# Reading a nanobody's interface with an Smr/MutS family protein

The starting design is a 119-residue nanobody set against an acid-rich helical surface and nearby loops of an Smr/MutS family protein from a Candidatus Dojkabacteria bacterium.

Target sequence: MARQLNMQVFDAELDFHEFGIIDHADIEKILFEFIEDSHYYDKKNLLVITGKGNVVRPLVKKLLAQNPLVKKFKQAGYFSGQEGAFEVELY

Starting nanobody: QVQLVESGGGLVQPGGSLRLSCAASGFTLSDFSQYWVRQAPGKGPEWLSHMRPGGDPIKYTDSVKGRFTISRDNAKNTLYLQMNSLKPDDTAVYYCVAIKIGFGLLHYWGQGTQVTVSS

Predicted complex (target, then binder):
């Protein structure tokens, strides 16, 4: 059975939980490379999973707002998501 | 003082060629990712080509692939866009953009150069 009924389909996903303990510079590098690689492969609809903590999420929000490759982004269905995430659209 | 300055635009007939230059000052261009972006009247920006700091990989959007070539001369701190087989639809203002990570995101834009493709 297809799992696409009423679900948003993303071209790529980045989950910061997969990296264990990472510092500020790691977050910057990981996110920037993900966005540039996604743009390179014409992957325009992205999911960035950050969790709900006070370190990764605020920094990722700031970095998404600064990147000119990002057309728009929004906080993913906060009440439906356990991990906290951003939905990101690239140019 | 950080600056990107595009030049080489102008009026050209369909099928013609132009070479755009983007001279960087105040920073080392090869420390950044570079892009060429164009904006035609009444349209949103179109991100045409991408070069990473190391010079690879290079990407082109489908509308210019095979006709346009991005290159960089590190000694002159200058990015280029060679445009061949120009079409009226290529008429736009062309910008170069440099992007780098480090304590947030740094990005610089030139003022743009006009390219007009018309008989």
């Amino acid at each position: 059975m297809a799992r696409q009924l009423n679900m948003q389909v993303f071209d790529a996903e980045l989950d910061f939980h997969e990296f264990g303990i990472i510092d500020h510079a790691d977050i910057e590098k990981i996110l920037f490379e993900f966005i540039e690689d996604s743009h390179y492969y014409d992957k325009k609809n992205l999911l960035v999973i950050t969790g709900k903590g006070n370190v990764v999420r605020p920094l990722v929000k700031k970095l998404l707002a600064q990147n000119p490759l990002v057309k728009k982004f929004k906080q993913a269905g906060y009440f439906s998501g356990q991990e906290g995430a951003f939905e990101v659209e690239l140019y | 003082q950080v600056q990107l300055v595009e030049s080489g635009g102008g009026l050209v007939q369909p099928g013609g060629s132009l070479r755009l230059s983007c001279a960087a000052s105040g920073f080392t261009l090869s420390d950044f990712s570079q892009y060429w972006v164009r904006q035609a009247p009444g349209k949103g920006p179109e991100w045409l080509s991408h070069m990473r700091p190391g010079g690879d990989p290079i990407k082109y959007t489908d509308s210019v692939k095979g006709r346009f070539t991005i290159s960089r001369d590190n000694a002159k701190n200058t990015l280029y866009l060679q445009m061949n087989s120009l079409k009226p639809d290529d008429t736009a203002v062309y910008y170069c953009v440099a992007i780098k990570i480090g304590f947030g995101l740094l990005h610089y834009w030139g003022q743009g150069t006009q390219v007009t493709v018309s008989s």

Numbering runs sequentially along each chain, without an antibody numbering scheme. The nanobody's CDR1 reaches target Glu36, while CDR2 covers the target from there to Asp42. CDR3 lies across the target's Glu28, Phe32 and Gln66 to Pro68, and framework residues rest near target Tyr91.

Nothing here is measured in a laboratory: the structures are modelled and every effect is computed. Each mutant is made from, and compared with, the best design so far, called the incumbent. Mutations are always in the nanobody.

## CDR1 and its neighbours

What follows from methionine in place of Tyr35 and leucine in place of Lys59? Tyr35 hydrogen-bonds to target Glu36 and touches His39 and Leu69; Lys59 lies against target His39 and Tyr40 and pairs with Asp42.

Prediction: The mutant ranks far lower, with no reliable pose. Both replacements remove polar groups that meet target acids, but their effects cannot be separated here.

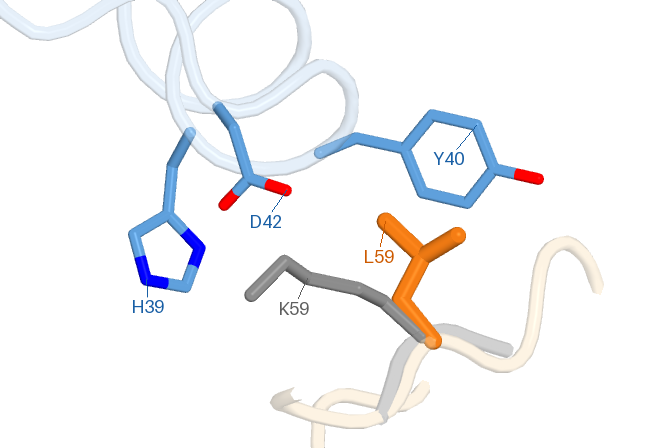
Leucine in place of Lys59 beside target His39, Tyr40 and Asp42, with the old side chain gray, the new one orange and target residues blue. Here and below, any dashes link polar atoms that lie close in one sampled model; some don't hold up in repeat predictions, and the text doesn't count them.

What about aspartate in place of Tyr35 alone, the hydrogen-bond partner of target Glu36?

Prediction: Computed binding goes down sharply, and the pose becomes uncertain. Aspartate probably repels Glu36 and cannot fill the ring's space.

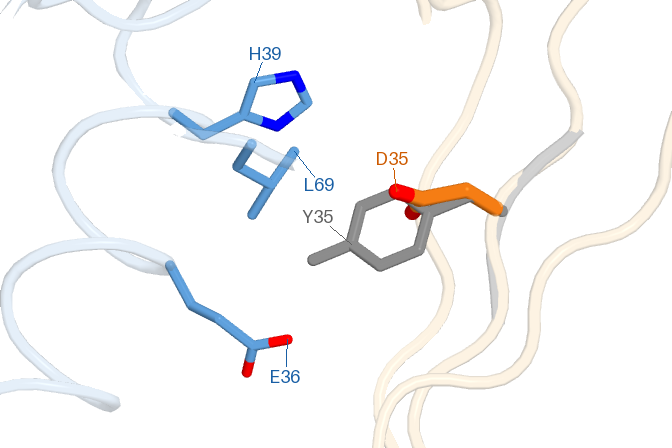
Aspartate in place of Tyr35, with target Glu36, His39 and Leu69.

## CDR3 and the target helix

How does leucine fare in place of Phe103, which only grazes target Glu28?

Prediction: The ranking is about the same, and the incumbent stays. Leucine makes no lasting contact, suggesting that this side chain matters little. Backbone hydrogen bonds from Gly104 and Leu105 to the target disappear without evident cost.

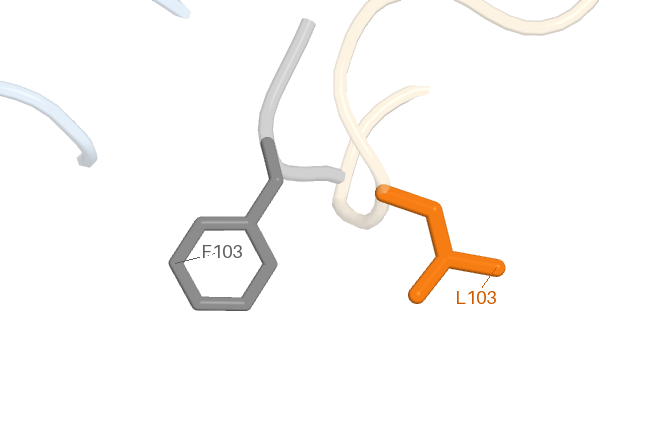
Leucine in place of Phe103, with no target residue near enough to draw.

What happens with glycine in place of Ser33 and arginine in place of Gly104? Ser33 hydrogen-bonds to target Glu36, and the Gly104 backbone to target Glu28.

Prediction: The mutant is much less likely to bind, by the model, which cannot place it confidently. The lost hydroxyl, crowding by arginine, or both could be responsible.

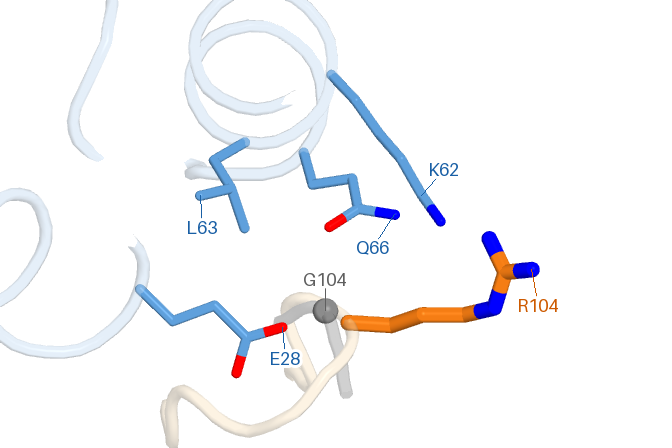
Arginine in place of Gly104, with target Glu28, Lys62, Leu63 and Gln66.

What is the effect of threonine in place of Ile101, which rests on target Glu28 and Phe32?

Prediction: This mutant ranks higher and becomes the incumbent. Thr101 keeps Phe32 and touches target Lys29, while Trp47 takes over from Tyr35 against target His39. A smaller, neutral polar group may suit this charged rim of Phe32.

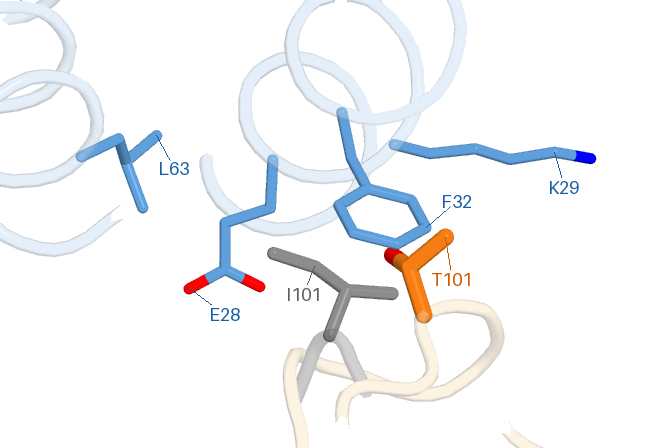
Threonine in place of Ile101, with target Glu28, Lys29 and Phe32.

## CDR2 and CDR3 along the acidic face

What does serine do in place of Lys59, which lies along target His39 and Tyr40, bonds to the Tyr40 backbone and forms a salt bridge with Asp42?

Prediction: The mutation is predicted to weaken binding greatly. Serine touches only Tyr40, apparently lacking the reach and charge that Asp42 calls for.

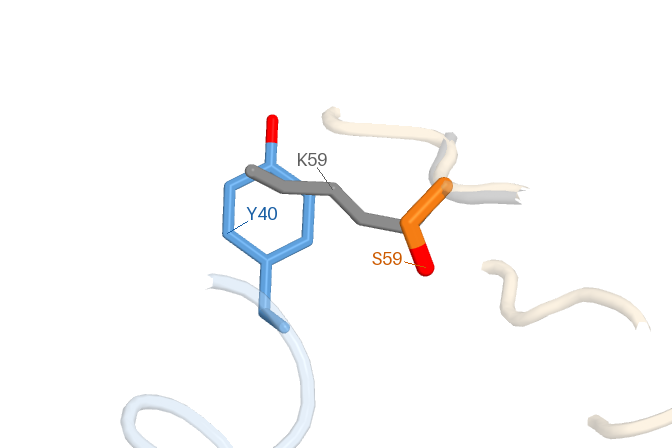
Serine in place of Lys59, with target Tyr40.

How about valine in place of Thr101 with lysine in place of Leu105? Thr101 touches target Lys29 and Phe32; Leu105 touches target Glu28 and bonds to it through its backbone.

Prediction: Computed binding goes far down, leaving no dependable pose. Valine drops a hydroxyl and lysine adds a charge, but neither can be singled out.

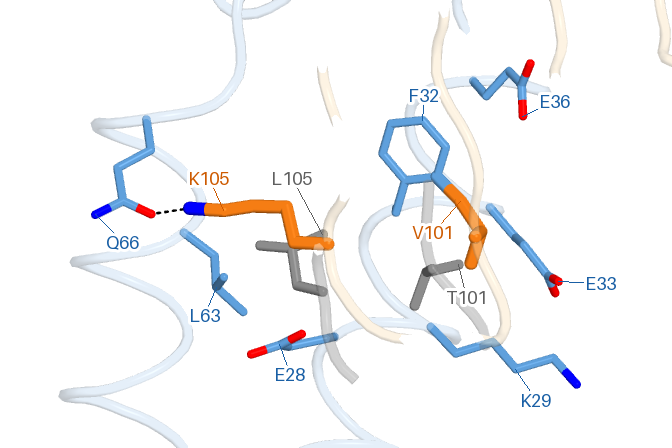
Valine in place of Thr101 and lysine in place of Leu105, with target Glu28, Lys29, Phe32 and Leu63.

What comes of threonine in place of Arg52, which forms salt bridges with target Glu36 and Asp37?

Prediction: The mutant is predicted to bind worse. Thr52 has no persistent target contact, and new CDR3 contacts with target Glu28 seem not to make up for the lost charge pairing.

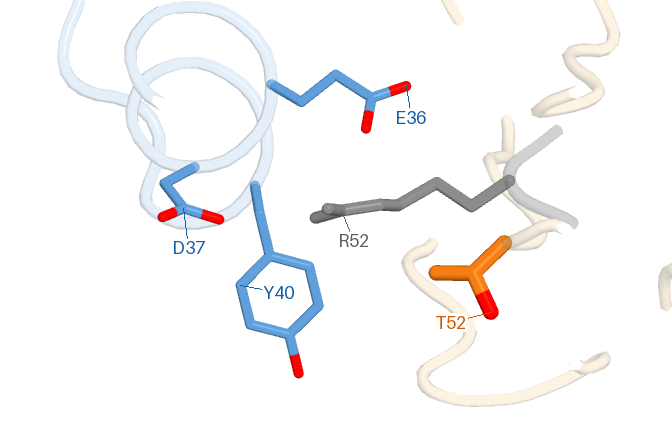
Threonine in place of Arg52, with target Glu36, Asp37 and Tyr40.

How does aspartate compare in place of Thr101, next to target Lys29 and Phe32?

Prediction: It ranks lower. Both contacts survive, but the new negative charge sits near target Glu33, and repulsion probably outweighs any attraction to Lys29.

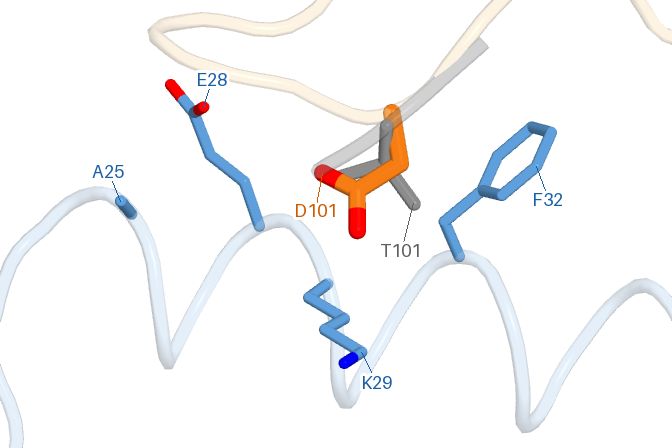
Aspartate in place of Thr101, with target Glu28, Lys29 and Phe32.

And glycine in place of Arg52, the partner of target Glu36 and Asp37?

Prediction: Computed binding goes down steeply, and no pose is trustworthy. Glycine gives up the salt bridges and may also loosen CDR2.

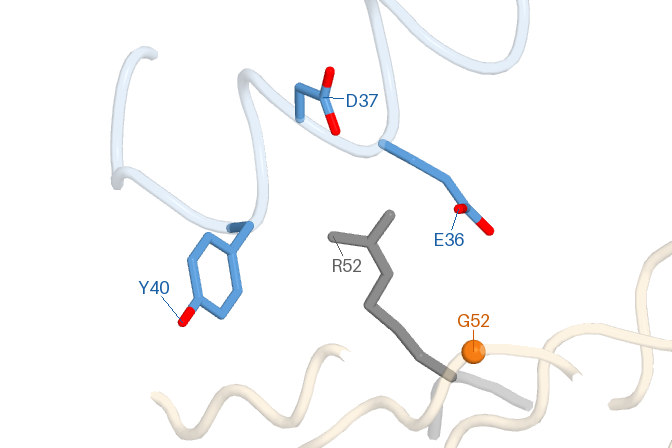
Glycine in place of Arg52, with target Glu36, Asp37 and Tyr40.

What results from lysine in place of Ile99, which nestles against target Phe32 and Pro68?

Prediction: By the model, binding is far less likely, and the pose is unresolved. Burying a charge against these nonpolar rings is probably costly.

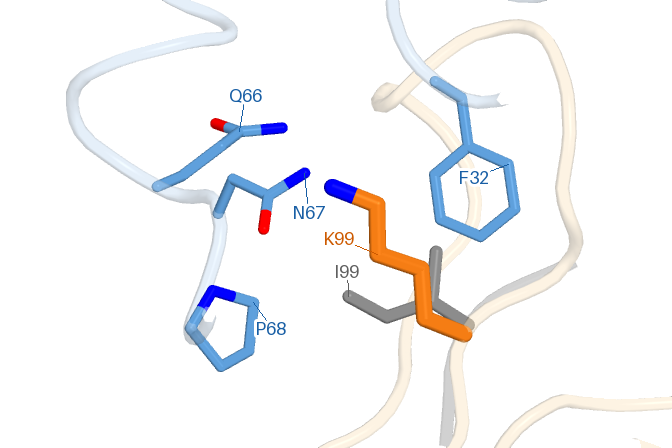
Lysine in place of Ile99, with target Phe32, Gln66, Asn67 and Pro68.

What does lysine do in place of Arg52, facing target Glu36 and Asp37?

Prediction: The mutant ranks far lower. Lysine hardly reaches either acid, and Lys59 loses target His39. Charge alone seems insufficient: arginine's longer reach and broad guanidinium group probably matter. The contacts do not explain why lysine fares worse than threonine.

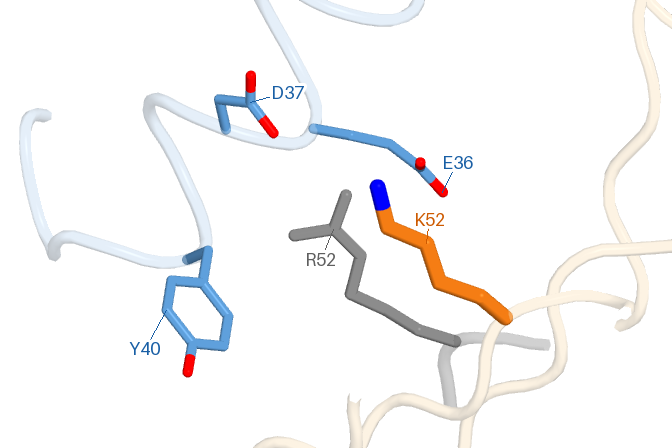
Lysine in place of Arg52, with target Glu36, Asp37 and Tyr40.

## Around target Pro68

What follows from methionine in place of Ile99 and valine in place of His107? Ile99 touches target Phe32 and Pro68, and His107 touches target Gln66.

Prediction: The pair is predicted to strengthen binding, and both mutations enter the incumbent. Met99 keeps both contacts, while Val107 only brushes Gln66. Flexible methionine may fit the nonpolar patch better, but either mutation could account for the gain.

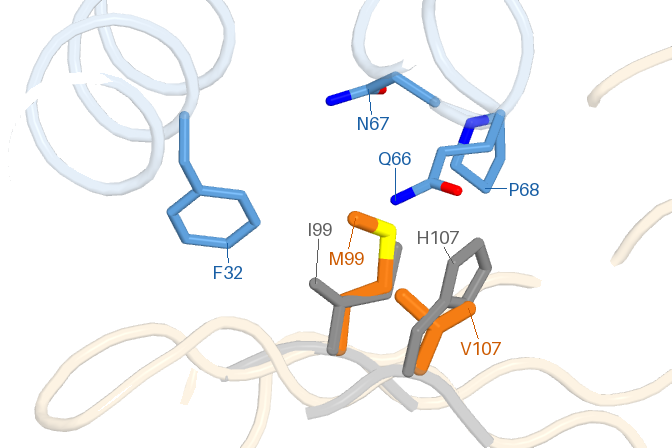
Methionine in place of Ile99 and valine in place of His107, with target Phe32, Gln66, Asn67 and Pro68.

How does methionine fare by itself in place of Tyr35, which now touches target Pro68 and Leu69 while bonding to Glu36?

Prediction: This mutant is predicted to bind worse. Methionine preserves the nonpolar contacts but loses the hydrogen bond, and neighbouring contacts shift. Tyrosine probably suits this site by supplying both a ring and a hydroxyl.

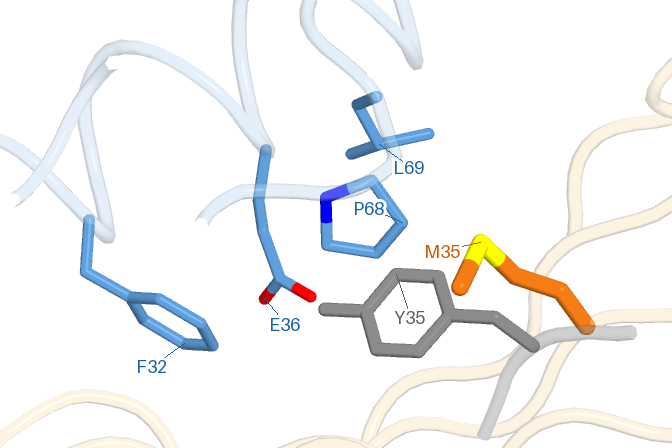
Methionine in place of Tyr35, with target Phe32, Glu36, Pro68 and Leu69.

## From target Asp37 to Asp42

What happens with histidine in place of Lys59, which engages target His39, Tyr40 and Asp42?

Prediction: Computed binding goes down. Histidine holds Tyr40 and the bond to its backbone but loses His39 and the Asp42 salt bridge. Retaining that bond may explain why it suffers less than serine.

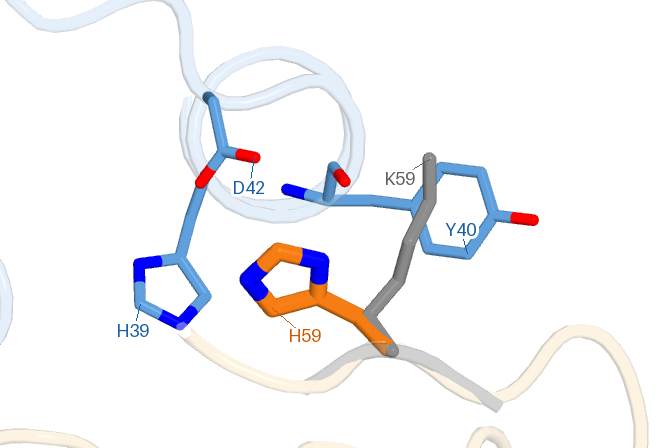
Histidine in place of Lys59, with target His39, Tyr40 and Asp42.

What about arginine in place of Pro57, which leans on target Tyr40?

Prediction: The mutant ranks higher and takes over as incumbent. Arg57 keeps Tyr40 and pairs with target Asp37, while Arg52 trades Asp37 for target Glu33. The arginines appear to share out the acidic helix, covering more of it.

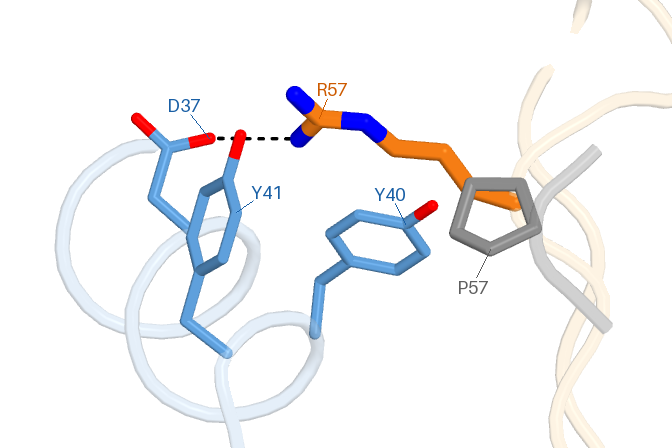
Arginine in place of Pro57, with target Asp37, Tyr40 and Tyr41.

What comes of isoleucine in place of Arg57 and aspartate in place of Leu105? Arg57 engages target Asp37 and Tyr40; Leu105 touches target Leu63 and bonds through its backbone to Glu28.

Prediction: The pair is predicted to weaken binding severely, and the model settles on no convincing pose. Losing a salt bridge and putting an acid near Glu28 are both plausible causes.

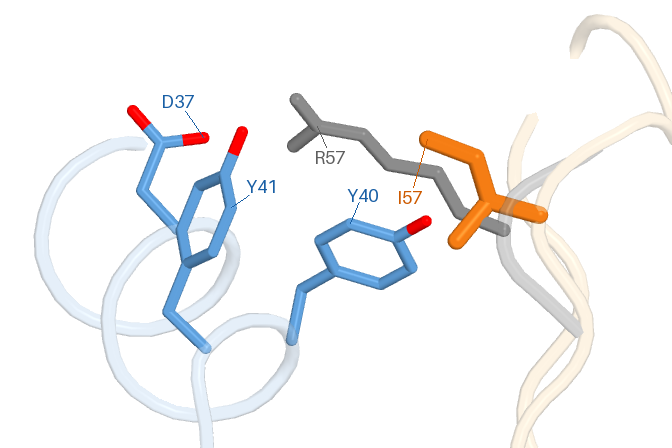
Isoleucine in place of Arg57, with target Asp37, Tyr40 and Tyr41.

## What the target favors

The best design carries Arg57, Met99, Thr101 and Val107. It ranks far higher than the start, and its modelled interface is confident.

Final nanobody: QVQLVESGGGLVQPGGSLRLSCAASGFTLSDFSQYWVRQAPGKGPEWLSHMRPGGDRIKYTDSVKGRFTISRDNAKNTLYLQMNSLKPDDTAVYYCVAMKTGFGLLVYWGQGTQVTVSS

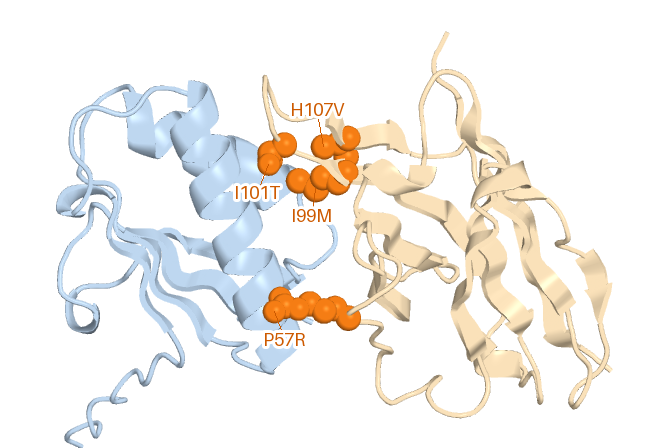
The final complex, with the target pale blue, the nanobody pale orange and side chains that differ from the start as orange spheres.

The predictions favor long, positive side chains along the target's acidic face: Arg52 for Glu33 and Glu36, Arg57 for Asp37 and Tyr40, and Lys59 for His39, Tyr40 and Asp42. They also favor Tyr35, which bonds to target Glu36 while covering Pro68 and Leu69. The nanobody's Ser33 and His50 bond to that glutamate too, and Trp47 covers target His39, Leu69 and Tyr91, though none of these is tested alone.

Against target Phe32, the model prefers a nonpolar residue at nanobody position 99 and small, neutral threonine at 101. Leu105 rests on target Leu63, but its replacements come only in pairs, so its role is less certain. Position 103 tolerates leucine.

The predictions argue against acids at nanobody positions 35 and 101, a buried charge at 99, and shorter side chains at 52 or 59, including even lysine in place of Arg52.